User: The target is an S-protein homolog from Brassica: MEFRIRLTTTVTWCLLIASACVLTTTSAARFEVRNEITKHQGRNRSLTVTCWSTTNKLGNQNLKPGESRSWSFKPVYIKIPFLYTYFQCTFFTSFGSPNGQTATVFAGERKFSWQCDNPDEEECIWVVKREGLYLRKISRDHKGERLYEDELRLSWIGGTNYYPVK

The starting minibinder is: MIDDEDLDEDIKEILRKVLKQLEEAYKKGEPPPVNVMFAKEEENENGEEEIVYLSLASPEPLTLSQIKETIEYLKKLLSQ

Folding the sequences together gives this model.
Amino acid sequence: MEFRIRLTTTVTWCLLIASACVLTTTSAARFEVRNEITKHQGRNRSLTVTCWSTTNKLGNQNLKPGESRSWSFKPVYIKIPFLYTYFQCTFFTSFGSPNGQTATVFAGERKFSWQCDNPDEEECIWVVKREGLYLRKISRDHKGERLYEDELRLSWIGGTNYYPVK
Amino acid sequence: MIDDEDLDEDIKEILRKVLKQLEEAYKKGEPPPVNVMFAKEEENENGEEEIVYLSLASPEPLTLSQIKETIEYLKKLLSQ
């Protein structure tokens, strides 16, 4: 297998090299963006999101209400000083700035990866609502069933830190 | 990591590219925009092809001292 800056369609060659190359799903880390904007006075509920790592773009996504998109990656677990895996996204909604609003959606820095609060998976789930961008935290109740708690991380209301308490 | 082994050549290759970028930036005396990303197409748990990214970056520009420290670390790591 040859390592390149950009690989696009070479996965099938693993299957051609024979059965010794067993295809296993290796769980990579992920971040996900979900559009959960609810109906409000006929306002446009579409989301456009663009994600990247510094200058390397991951592409533009248009998400209808109820749709989601995820990106898979392998964080580097070797502790390299001052360098880590991170991704940012800019969100365009009818409820926010027309120039979009940007947030960090994953950082391999210890503080940030703990904030995703999903110990069973290396997955950060970001939920777009009318009020802003939320981090979906996953926990378990006393019966072991999953609970979701959405925490507001970026309000669409620009220019102030003021927004209604919900 | 692409797999669980420390000797994964794919990881070593990205680290060599990072080292080269840092060395060039250090010689110029300019903070580098450290930004190395690779993409690889792999099959996910649903049998669908999926792009898996491998990225190393600094969200903020590094100082020359931080660049030198990182260069020394990477040289030691890659000499093994």

Where do they meet?

Model: The binder's second strand pairs with the target's backbone at Ser72, Lys74 and Tyr84. Its first strand lies against target residues Thr54 to Leu58, and its second helix covers the target's loop from Lys79 to Leu83. All structures and binding effects here are computed estimates, untested by experiment.

User: Is the L56F mutant expected to keep, gain or lose binding?

Model: It is likely to lose a great deal. Binder Leu56, on the second strand, nestles against the target's Val76, Leu83 and Tyr84. Phenylalanine leaves no reliable binding arrangement, perhaps because its rigid ring fits that space poorly.

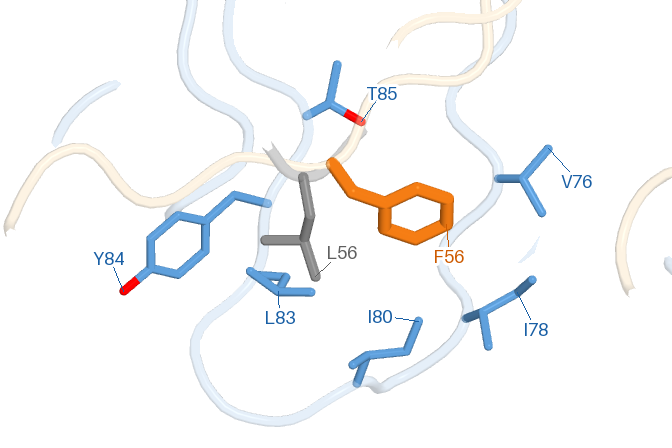
L56F near target Val76, Leu83 and Tyr84, with the old side chain gray, the new one orange and target residues blue. Each close-up shows one of several predicted models, with close polar atoms joined by dashes; the text counts only contacts that most of the models share.

User: With Y73F, would the binder hold on more firmly?

Model: Yes, more firmly by prediction, so this becomes the running best. Binder Tyr73, on the second helix, rests on target Ile80 and Pro81 and hydrogen-bonds to the backbone of Lys79. Phenylalanine gives up that bond but keeps the packing, suggesting that a plain nonpolar ring suits this greasy loop.

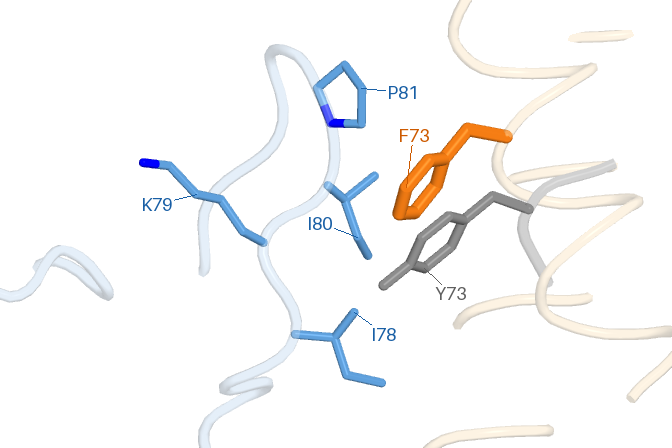
Y73F beside target Lys79, Ile80 and Pro81.

User: Does N35S+E43P+K76E leave binding unchanged?

Model: No, predicted binding goes up, and all three mutations carry forward. On the binder's first strand, Ser35 keeps asparagine's contacts with target Thr54, Thr55 and Asn56 and adds a hydrogen bond to the backbone of Ser53. Binder Ser58 also gains a backbone bond to Thr54. Binder positions 43 and 76 make no lasting contact before or after. A smaller polar residue may fit better, but no mutation is isolated here.

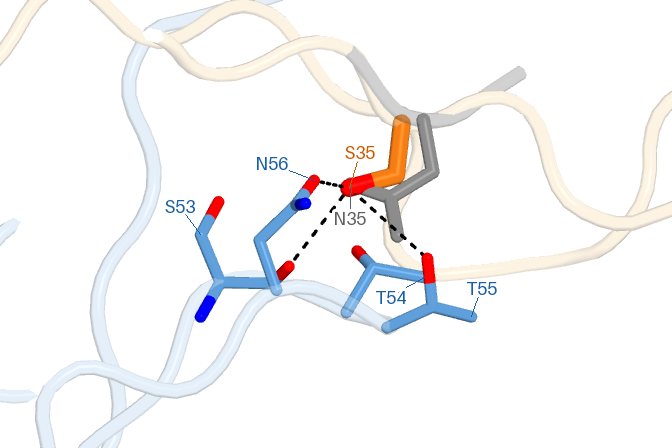
N35S beside target Ser53, Thr54, Thr55 and Asn56.

User: What is the expected outcome of V52T+P59F+F73V?

Model: Probably much diminished binding, with no dependable complex. In the running best, binder Val52 touches target Ala28, Ser72 and Phe73, Pro59 sits on Tyr84 and Tyr86, and the binder's own Phe73 covers Ile80 and Pro81. Added polarity, added bulk or the missing ring could each be responsible.

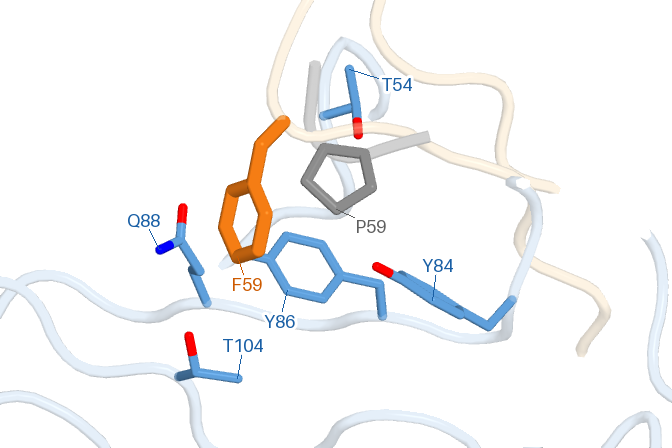
P59F near target Tyr84 and Tyr86, with the mutant overlaid on the earlier pose.

User: True or false: M37S+V52F would boost affinity.

Model: False; predicted affinity falls sharply, and no convincing pose emerges. Binder Met37 lies across target Asn56 and Leu58, a reach serine lacks. Phenylalanine at binder position 52 may crowd target Ser72 and Phe73. Their effects cannot be separated.

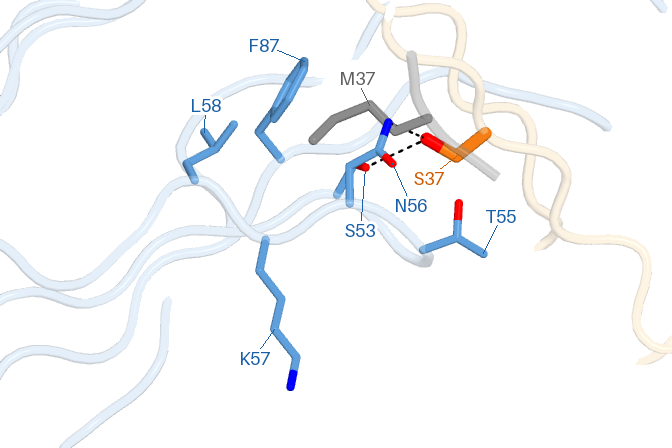
M37S near target Asn56 and Leu58.

User: Should P33T+S35L+M37L keep, gain or lose binding?

Model: It is likely to lose heavily, with the placement left uncertain. Binder Pro33 only grazes target Thr54 and Thr55. Leucine at 35 cannot make serine's side-chain hydrogen bonds, and at 37 it is shorter and branched where methionine lay against target Asn56 and Leu58. Any of these changes could contribute.

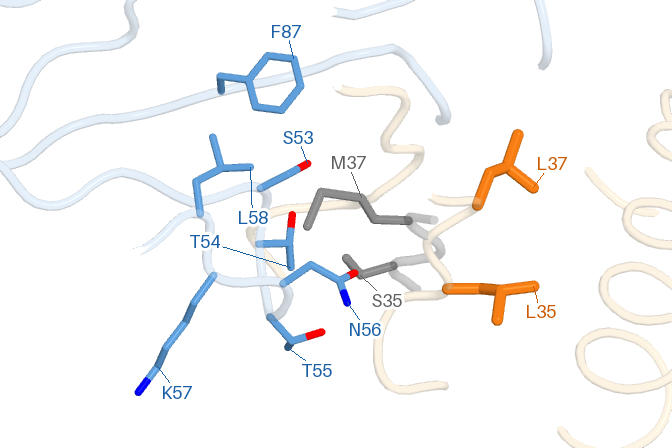
S35L and M37L near target Ser53 to Leu58, with the mutant overlaid on the earlier pose.

User: Would A57S give a firmer hold?

Model: No, the modelled hold is about as firm as before, so the running best stands. Binder Ser57 keeps alanine's backbone pairing with target Tyr84 and adds hydrogen bonds to Ser53 and Thr54. Binder Val36 and Met37 gain backbone bonds to target Asn56. The new bonds may merely repay the cost of taking polar groups out of water.

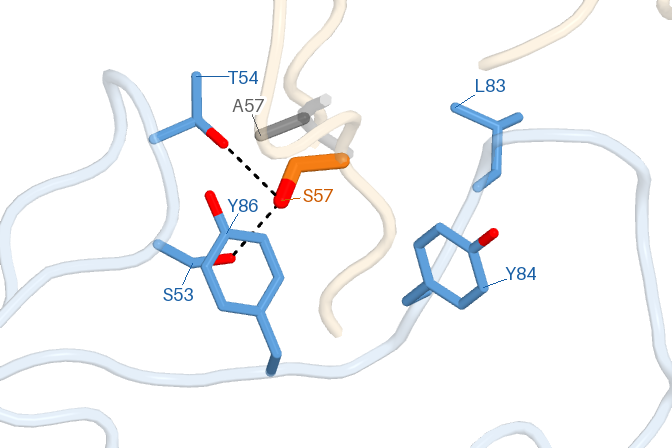
A57S beside target Ser53, Thr54 and Tyr84.

User: Is binding unchanged by N44M+E50D+L74M?

Model: No, predicted binding drops steeply and the binder shifts. Binder Glu50 hydrogen-bonds to target Ser72, which the shorter aspartate hardly reaches. Binder Met74 still meets target Ile80 as leucine did, and position 44 has no stable contact either way. Binder Asp10 also loses its salt bridge to target Lys74. The lost polar links may matter, though no single mutation can be blamed.

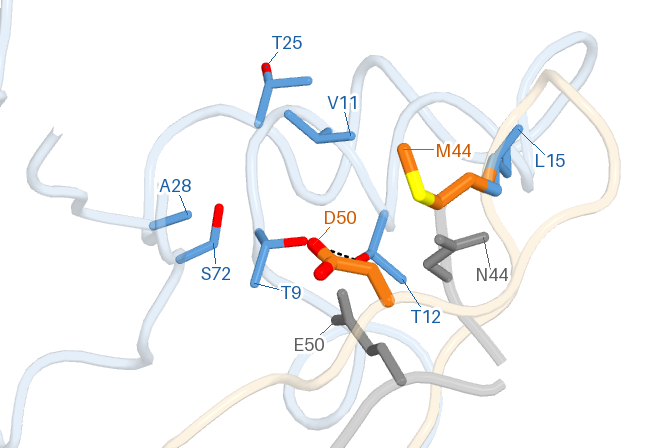
E50D and N44M, with target Ser72, Ala28 and other nearby residues.

User: What outcome is expected for I51K+A57S?

Model: Probably improved binding, making this the running best. Binder Ser57 again bonds to target Ser53 and Thr54, while Lys51 only brushes target Ser72, as isoleucine did. Since A57S alone is neutral, the gain seems to need the lysine, alone or in combination, but its contacts do not show why.

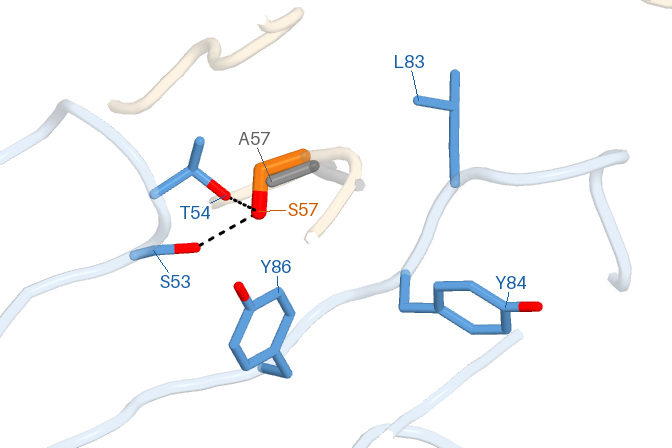
A57S with target Ser53, Thr54 and Tyr84.

User: True or false: Q21K+E45S would raise affinity.

Model: False; predicted affinity stays level, and neither mutation is kept. Binder position 21 stays off the interface. Serine at 45 removes a negative charge near target Glu121, but that repulsion may be weak. Elsewhere, binder Leu77 picks up target Ile78, while Ser35 loses contacts with Thr55.

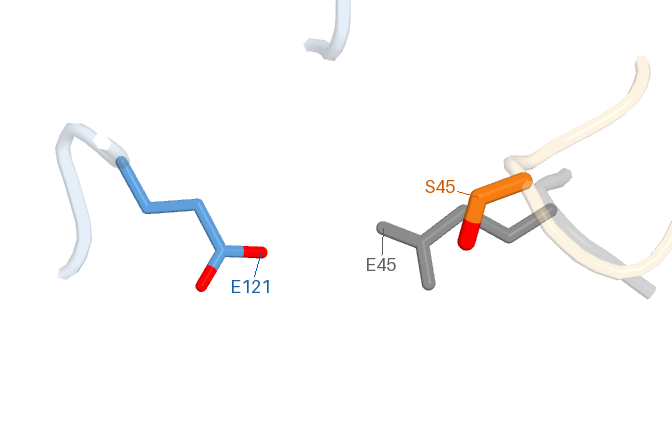
E45S near target Glu121.

User: Is E24D+A39S expected to keep, gain or lose binding?

Model: Likely to keep it, leaving the running best in place. Neither binder position, on the first helix and first strand respectively, engages the target consistently before or after, which may explain the tolerance.

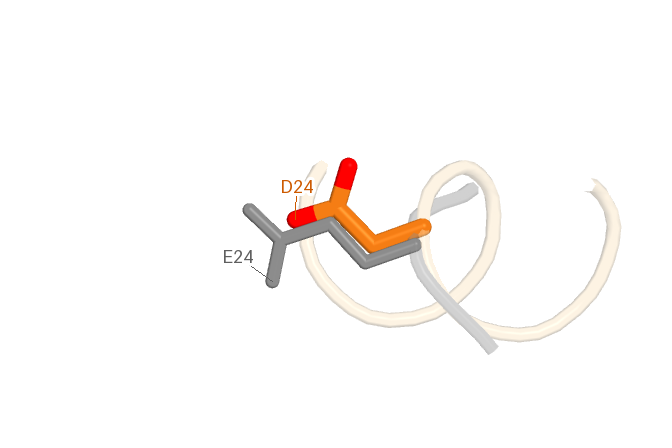
E24D, with no target residue near enough to draw.

User: Would P32L make the binder grip more firmly?

Model: No, about as firmly as before in the model, so it is not retained. Neither proline nor leucine settles against the target from this binder loop. Binder Ser35 gains a bond to the backbone of target Asn56, while binder Thr70 slips off Leu83.

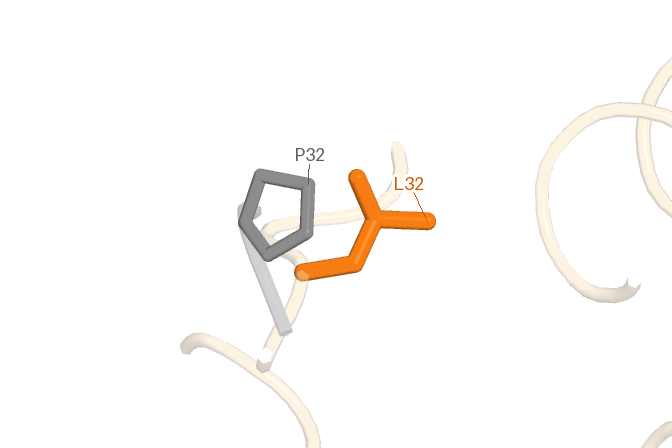
P32L, with the earlier binder overlaid on the new pose and no target residue within drawing range.

User: Does I2N+D10E leave binding as it is?

Model: No, predicted binding goes down. Binder Ile2 packs against target Ile78, a contact polar asparagine loses. Binder Asp10 forms a salt bridge with target Lys74, which glutamate scarcely touches despite having the same charge. Either loss could account for the decline.

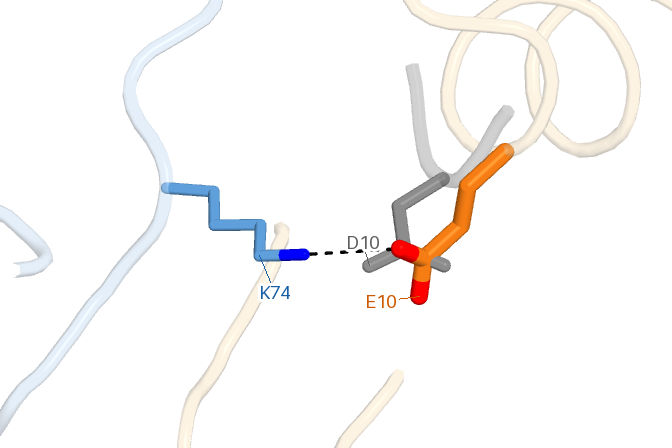
D10E near target Lys74, with the earlier binder overlaid on the new pose.

User: What is the expected effect of E24D+A25S+P33L?

Model: Probably unchanged binding, so the running best stays. Binder positions 24 and 25 remain clear of the target. Leu33 rests on target Thr54, which proline only skimmed, but binder Thr70 loses touch with target Leu83, possibly offsetting any benefit.

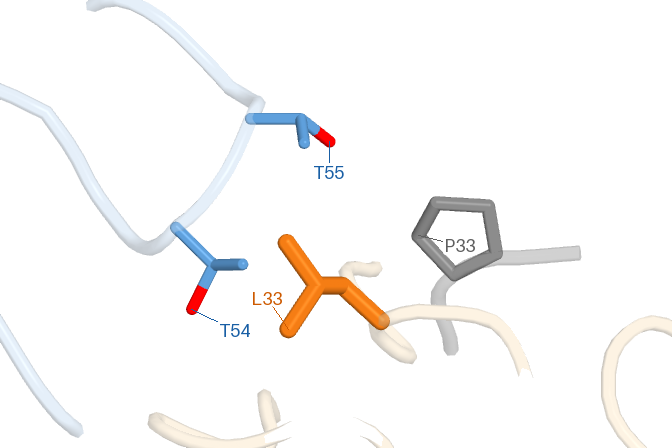
P33L beside target Thr54 and Thr55.

User: True or false: L56Q would strengthen binding.

Model: False; predicted affinity plunges, with no trustworthy pose. Glutamine brings a polar amide to where binder Leu56 meets target Val76, Leu83 and Tyr84. Together with L56F, this suggests the site needs both nonpolar character and leucine's shape.

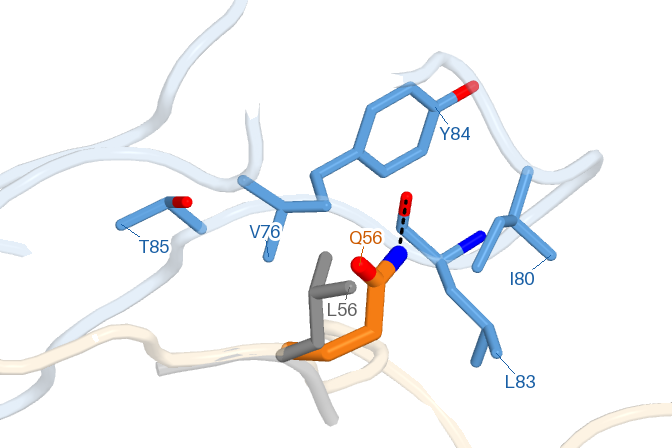
L56Q near target Val76, Leu83 and Tyr84.

User: Which design is best overall?

Model: The one carrying N35S+E43P+I51K+A57S+Y73F+K76E. It has a confidently modelled interface and is predicted to bind far better than the start: MIDDEDLDEDIKEILRKVLKQLEEAYKKGEPPPVSVMFAKEEPNENGEEEKVYLSLSSPEPLTLSQIKETIEFLKELLSQ

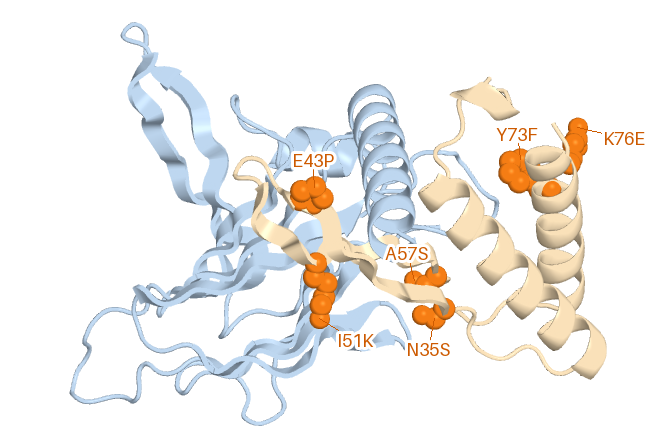
The final complex, with the target pale blue, the binder pale orange and side chains changed from the start as orange spheres.

User: What does this target want from a binder?

Model: The predictions favor a strand paired with target Ser72, Lys74 and Tyr84, with leucine at binder position 56 against target Val76, Leu83 and Tyr84. They also favor phenylalanine over tyrosine at binder position 73, covering target Ile80 and Pro81. These preferences come from single mutations.

Less certainly, they favor small hydrogen-bonding residues facing target Ser53 to Asn56: binder Ser35, and Ser57 accompanied by Lys51. Binder Ile2, Met37, Val52 and Pro59 supply nonpolar packing, Asp10 pairs with target Lys74, and Glu50 reaches target Ser72. All six seem worth preserving, though they change only in groups.

The models argue against an aromatic ring or polar amide at binder position 56, and suggest caution in changing the length of those acidic side chains. Extra hydrogen bonds, or relieving the charge repulsion near target Glu121, do not by themselves guarantee better predicted binding.